# Designing a minibinder for a bacterial DUF3127 domain-containing protein

Target sequence: MYELSGTVKQIFEEKTFGSGFNVREFVVTTEADKYPQDICLQCVKEKVEMVNQLKEGEKVKVSFDLRGREYQGRYFVNLNAWKVESAGAGSDSSNNGDEPPPFDPSDEILDEEPPF

Starting binder: SNEMEEFYDILKEDPEFKEKIPDVTEDMEFLYGNVARNGKADPDMMKFILDKLRPLIEEYEKEKAS

In silico complex, binder last:
Amino acid sequence: MYELSGTVKQIFEEKTFGSGFNVREFVVTTEADKYPQDICLQCVKEKVEMVNQLKEGEKVKVSFDLRGREYQGRYFVNLNAWKVESAGAGSDSSNNGDEPPPFDPSDEILDEEPPF
Amino acid sequence: SNEMEEFYDILKEDPEFKEKIPDVTEDMEFLYGNVARNGKADPDMMKFILDKLRPLIEEYEKEKAS
Repeated sequence: MYELSGTVKQIFEEKTFGSGFNVREFVVTTEADKYPQDICLQCVKEKVEMVNQLKEGEKVKVSFDLRGREYQGRYFVNLNAWKVESAGAGSDSSNNGDEPPPFDPSDEILDEEPPF
Repeated sequence: SNEMEEFYDILKEDPEFKEKIPDVTEDMEFLYGNVARNGKADPDMMKFILDKLRPLIEEYEKEKAS
């Protein structure tokens, strides 16, 4: 369970791979005194809708998981966002979920074509 | 690549095969995230995934033919 807070700096266009695996990335500039960081996070599948509702300049708190793999001696990491909360005044929160959904690799390939 | 297409065809026809290969599915989705970030597939990631897929497809086809 990881969280970060900051300001949405950039929202990238949604990309679709195979027959329907959706990915949308966005960048949050972290709240820091001296060294803000520009952190790129990904939303996948139905979670992409959370990114569709974001605007540049919006203050947010993002809950995310670390996804990491090794390939041929090189290490890769993605930050998968599963909850985005607005830090704006006057917004009543309704929780969309308390835990990240388990990642089930077996269900998602059947309707997808390779991205290549 | 043709190997990826064969893999998807097998998954459509045999749901039990899908249960034997959950690790490969995760690698595929991780690759998709990498392509979304970088605009193209990372060659080392692609090689690993294809090398992993090839023997699984061959084993499946051999068992299906028997």

Every structure and outcome here is computed, and none rests on a binding measurement.

## 1. R37->E

Is R37->E, in the binder's third helix, predicted to be a favourable change for binding?

Result: No, unfavourable. The starting design remains the current lead.

R37 forms a salt bridge with target E25 and rests against target C40. With glutamate, no reliable complex emerges, probably because an attractive charge pair becomes a repulsive one.

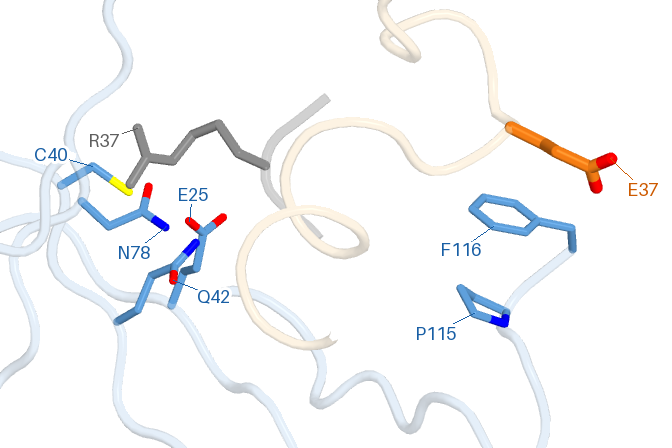
R37->E laid onto the earlier complex near target E25 and C40, with the old side chain gray, the new one orange and target residues blue. Each close-up shows one of several predicted models, with close polar atoms joined by dashes; the text counts only contacts that most of the models share.

## 2. F48->E

Could F48->E, in the fourth helix, give the binder a tighter predicted hold?

Result: Yes, a tighter hold. This candidate becomes the current lead.

F48 lies against target Y71. Glutamate keeps that contact and adds hydrogen bonds to target Q72, including its backbone, while binder I49 also comes to touch Y71. These gains seem to outweigh the nearby negative charge of target E70.

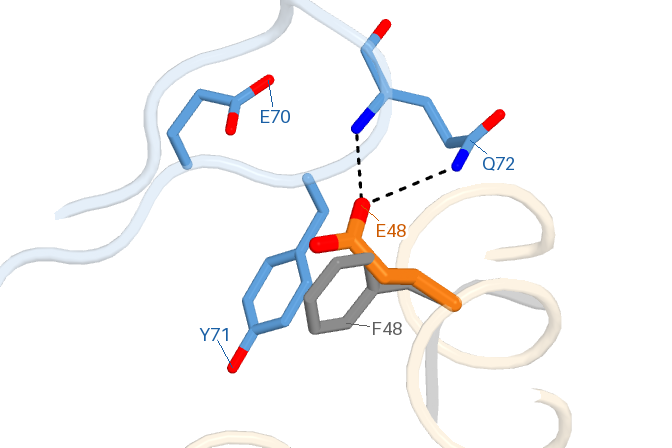
F48->E beside target E70, Y71 and Q72.

## 3. F17->W and P55->D

Is the predicted effect on affinity of F17->W, in the binder's second helix, together with P55->D, in its fourth, positive, negative or null?

Result: Positive. Both changes join E48 in the current lead.

Neither position touches the target consistently, before or after. The binder shifts, its D9 gaining a hydrogen bond to the backbone of target S19 and its Y8 leaving target G18. The effect may be indirect, and neither change can be credited alone.

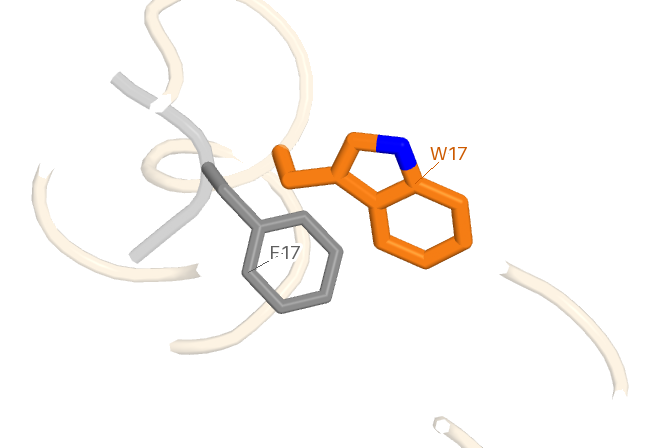
Binder F17->W, with no target residue close enough to draw.

## 4. A36->S

With A36->S in the third helix, is predicted binding stronger or weaker?

Result: Much weaker. The current lead keeps A36.

Alanine nestles against target F17 and V23, and its backbone hydrogen-bonds to target K15. The serine candidate has no dependable placement on the target. This snug, nonpolar spot may tolerate neither extra size nor a polar group.

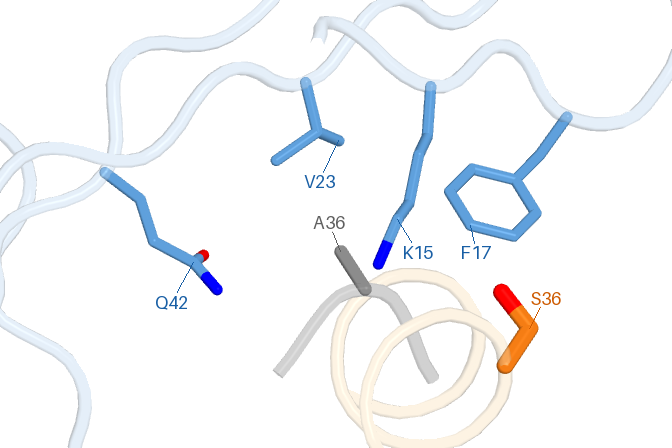
A36->S laid onto the earlier complex near target K15, F17 and V23.

## 5. E48->F

Consider E48->F in the fourth helix. Is it expected to raise, lower or preserve binding?

Result: It lowers predicted binding sharply. E48 stays.

Phenylalanine still touches target Y71 but cannot make the hydrogen bonds to target Q72. The binder shifts, and its D9 loses the bond to target S19. This reversal supports the inference that polar bonding matters more here than an aromatic ring.

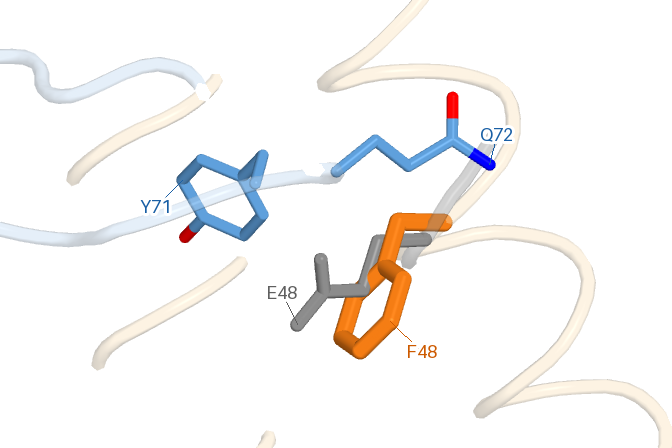
E48->F near target Y71 and Q72, with the old binder laid onto the new complex.

## 6. G33->V

Is G33->V, in the third helix, favourable for predicted binding?

Result: Yes, favourable. V33 joins W17, E48 and D55 in the current lead.

Glycine offers only a backbone hydrogen bond to target Q42. Valine trades it for side-chain contact with target V23, Q42 and N78, probably filling vacant space on the strands. Binder R37 now hydrogen-bonds to Q42 and the backbone of binder D23 to target R69, although binder D9 lets go of target S19.

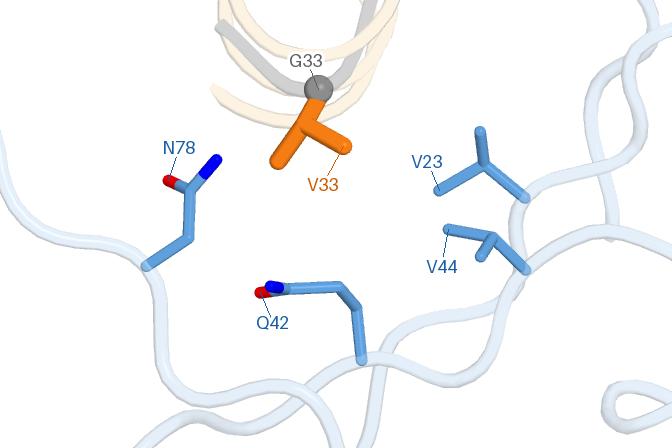
G33->V among target V23, Q42, V44 and N78.

## 7. E26->I and R37->K

Could E26->I with R37->K, both in the third helix, tighten the predicted hold?

Result: No, the hold is far looser. The current lead is unchanged.

E26 forms a salt bridge with target R67, and R37 bonds to target E25 and Q42. The candidate yields no trustworthy complex. Isoleucine removes a charge, while lysine keeps one but has less reach and fewer hydrogen-bond donors than arginine. Either could be responsible.

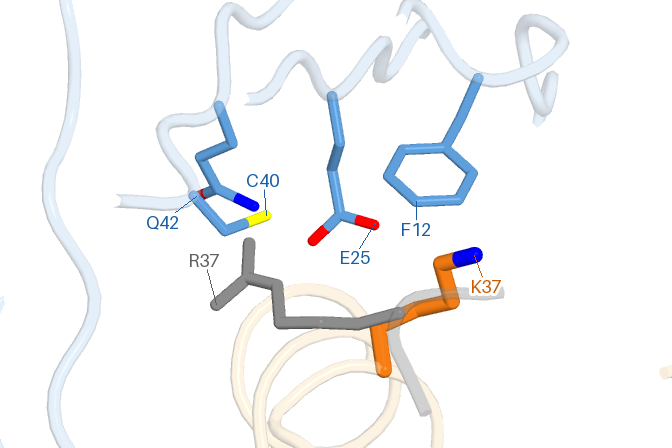
R37->K near target E25, C40 and Q42.

## 8. E29->F

Is the computed effect of E29->F, in the third helix, on affinity positive, negative or null?

Result: Strongly negative. E29 stays.

Glutamate lies along target F21 and forms a salt bridge with target K45. Phenylalanine might suit the neighbouring ring, but it cannot pair with the lysine's charge, which may be why the binder's placement becomes uncertain.

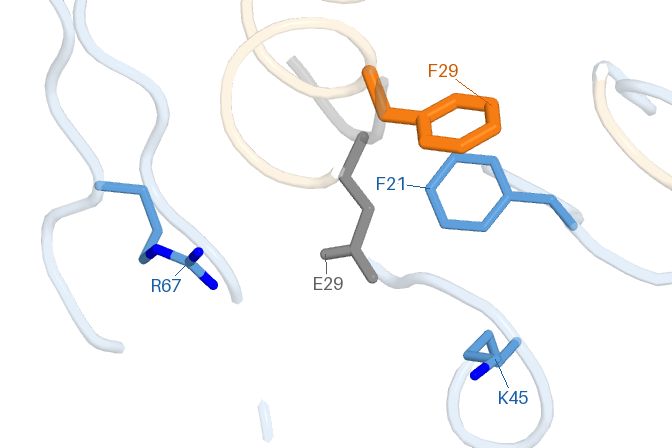
E29->F near target F21, K45 and R67.

## 9. E29->I

With E29->I at the same position, is predicted binding stronger or weaker?

Result: Much weaker. The current lead again keeps E29.

No convincing complex forms. An aromatic and a branched side chain fare alike, suggesting that nonpolar surface beside target F21 cannot replace the salt bridge to target K45.

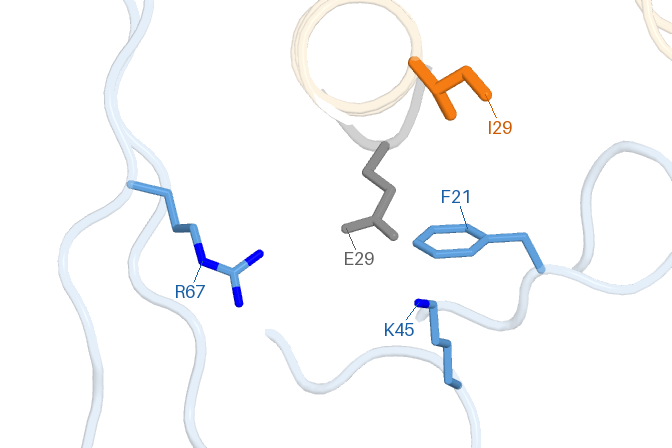
E29->I laid onto the earlier complex near target F21, K45 and R67.

## 10. Y32->R

Consider Y32->R in the third helix. Does it raise, lower or preserve predicted binding?

Result: It lowers it greatly. Y32 stays.

Both side chains touch target F17 and F21, but flexible, charged arginine probably matches those rings less well than tyrosine does. Hydrogen bonds also disappear between binder R37 and target Q42, and between the binder's A36 backbone and target K15, although A36 still touches K15.

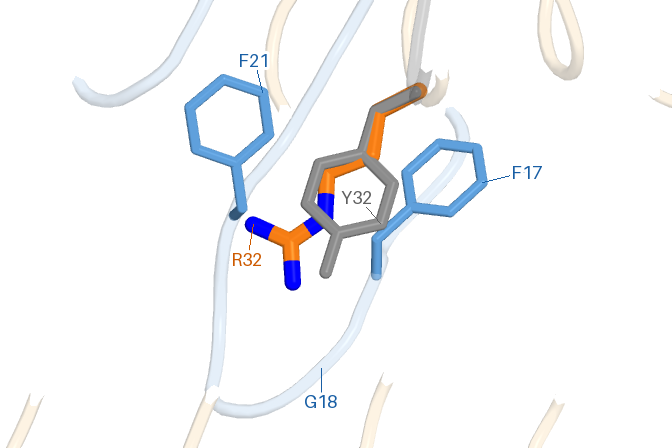
Y32->R beside target F17, G18 and F21.

## 11. K52->M

Is K52->M, in the fourth helix, expected to favour binding?

Result: No, it is predicted to be highly unfavourable. K52 stays.

K52 sits near target R69, another positive charge, so a neutral replacement might seem helpful. Yet the methionine candidate cannot be placed reliably. The contacts do not explain this loss.

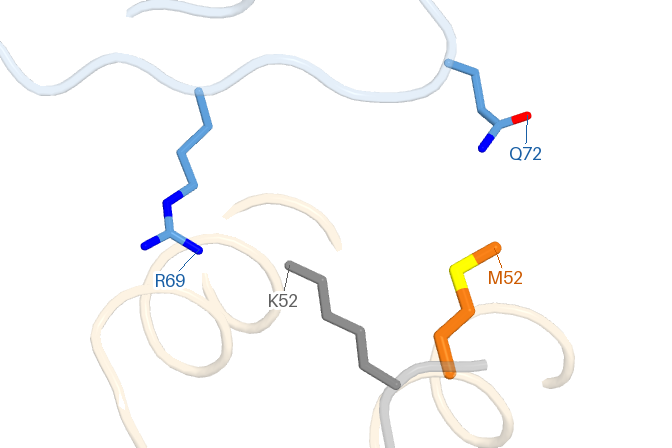
K52->M laid onto the earlier complex near target R69 and Q72.

## 12. D44->W

Could D44->W, in the fourth helix, give a tighter modelled hold?

Result: No, a looser hold. D44 stays.

Aspartate touches target Q72 and forms a salt bridge with target R74. Tryptophan rests against both, and binder E48 makes added contact with Q72. The extra surface apparently fails to make up for the lost charge pair.

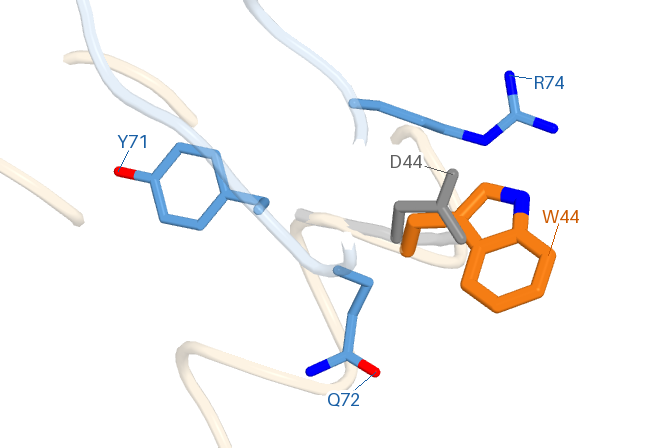
D44->W near target Y71, Q72 and R74, with the old binder laid onto the new complex.

## 13. D23->L and M45->W

Is the predicted effect of D23->L, in the third helix, with M45->W, in the fourth, positive, negative or null?

Result: Strongly negative. Neither change is kept.

Binder D23 holds target R69 through a salt bridge and a backbone hydrogen bond, while M45 fits against target Y71 and F76. No credible complex remains. Lost charge and added bulk are both plausible causes, and this candidate cannot separate them.

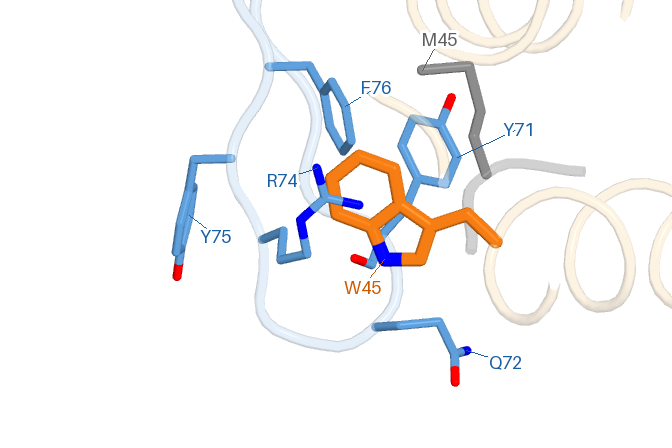
M45->W laid onto the earlier complex near target Y71, R74 and F76.

## 14. V24->A

With V24->A in the third helix, is computed binding stronger or weaker?

Result: Much weaker. V24 stays.

V24 has no lasting contact with the target, yet shortening it leaves the complex uncertain. The interface offers no explanation, though valine may support the binder's own fold.

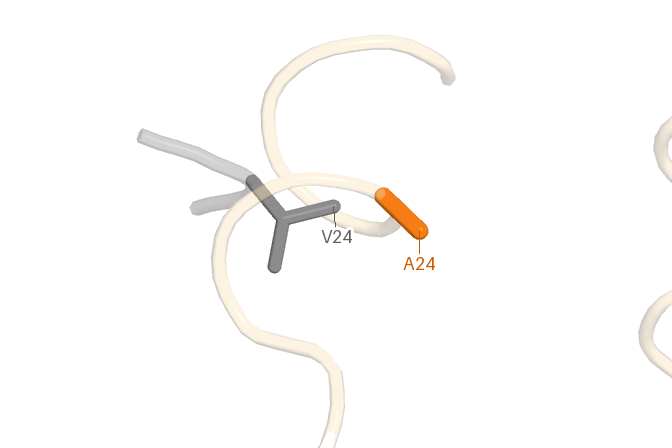
Binder V24->A, with no target residue close enough to draw.

## 15. E26->W

Consider E26->W in the third helix. Should it raise, lower or preserve predicted binding?

Result: It lowers it. E26 stays.

Glutamate pairs with target R67 and touches target R69. Tryptophan lies against both arginines but gives up the salt bridge. Binder D9 gains a hydrogen bond to target S19, while binder R37 loses its bond to target Q42. A negative charge seems to suit this positive patch better than a large ring.

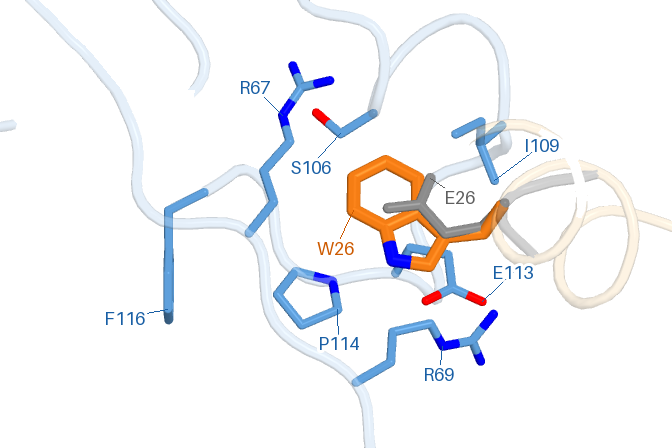
E26->W near target R67 and R69, with the old binder laid onto the new complex.

## 16. M45->W

Is M45->W alone, in the fourth helix, a favourable change for predicted binding?

Result: No, highly unfavourable. M45 stays.

Flexible methionine fits against target Y71 and F76, where rigid tryptophan is probably too bulky, and no reliable arrangement is found. This change alone could account for the outcome of candidate 13, leaving the effect of D23->L unknown.

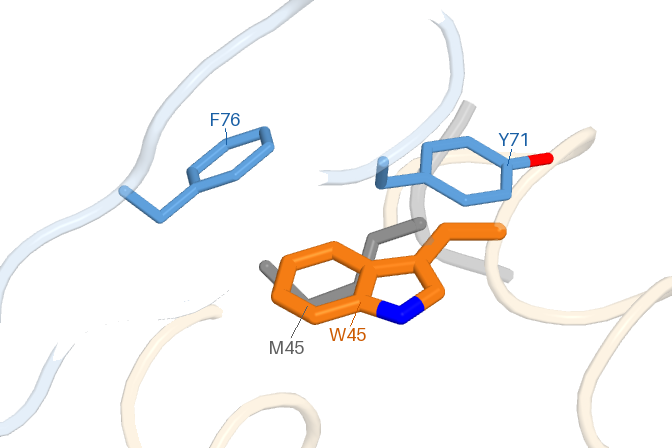
M45->W beside target Y71 and F76.

## 17. R37->H and E48->P

Could R37->H, in the third helix, with E48->P, in the fourth, tighten the predicted hold?

Result: No, it is far looser. The current lead is unchanged.

The binder has no settled position on the target. Histidine is shorter than arginine and mostly neutral, so it is a poor partner for target E25. Proline cannot reproduce glutamate's hydrogen bonds to target Q72 and may distort the helix. Their separate effects are unknown.

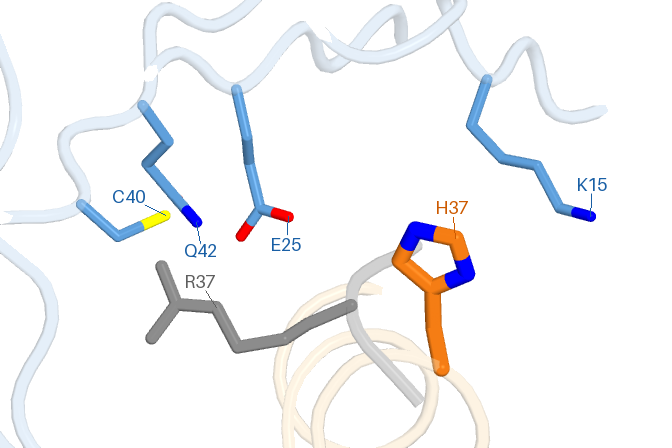
R37->H near target K15, E25, C40 and Q42.

## 18. A36->N

Is the predicted effect of A36->N, in the third helix, on affinity positive, negative or null?

Result: Strongly negative. A36 stays.

Asparagine keeps none of alanine's contacts with target K15, F17 and V23, and the binder shifts. Its N34 gains a hydrogen bond to target N78, but its D23 backbone and E26 lose contacts with target R69, and its R37 leaves target C40. As with serine, a larger, polar side chain appears not to fit.

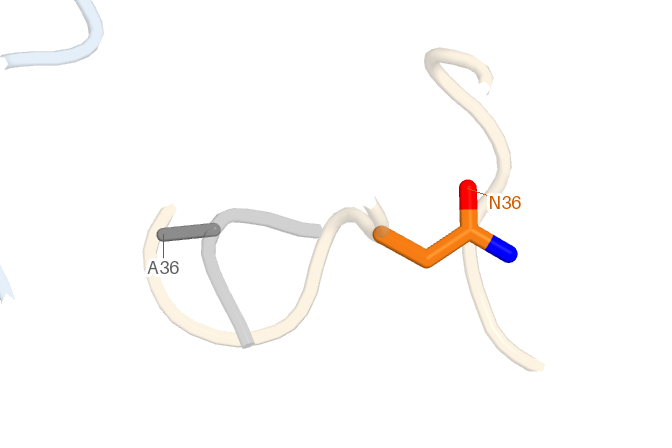
A36->N with the old binder laid onto the new complex and no target residue close enough to draw.

## The best design and what the target wants

Candidate 6 is the best overall, carrying F17->W, G33->V, F48->E and P55->D. It is predicted to bind far better than the starting design, with a confidently modelled interface.

Final binder: SNEMEEFYDILKEDPEWKEKIPDVTEDMEFLYVNVARNGKADPDMMKEILDKLRDLIEEYEKEKAS

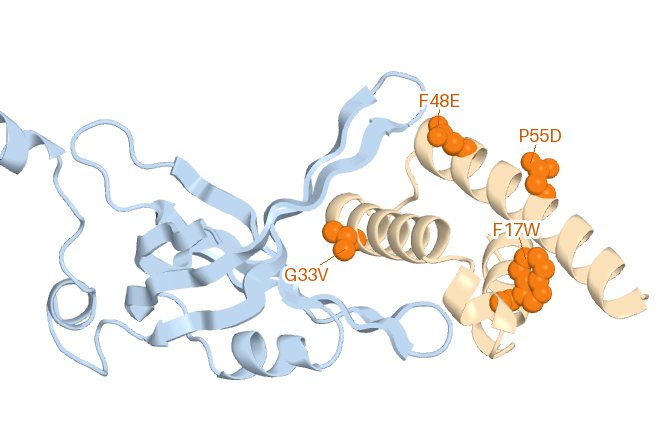
The final complex, with the target pale blue, the binder pale orange and side chains that differ from the start as orange spheres.

The predictions favour a close nonpolar fit between the binder's third helix and the target's strands. That means an aromatic Y32 against target F17 and F21, a compact V33 against target V23, Q42 and N78, and a small A36 against target F17 and V23. Binder F30 also makes broad contact, around target R67 to R69 and F76 to N78, but no candidate tests it.

Around this centre, the predictions favour complementary charges: binder E26 with target R67, E29 with target K45, R37 with target E25, and D44 with target R74. Binder D23 and D27 also pair with target R69, and D42 with target R74, though none is tested alone. In the fourth helix, the preference is for flexible M45 against target Y71 and F76, and for E48 hydrogen-bonding to target Q72.

The predictions argue against trading salt bridges for nonpolar bulk, reversing the charge at binder position 37, placing larger polar residues at 36, or crowding 45. They also favour keeping binder V24, K52 and the W17 and D55 pair, although direct contacts do not explain their value.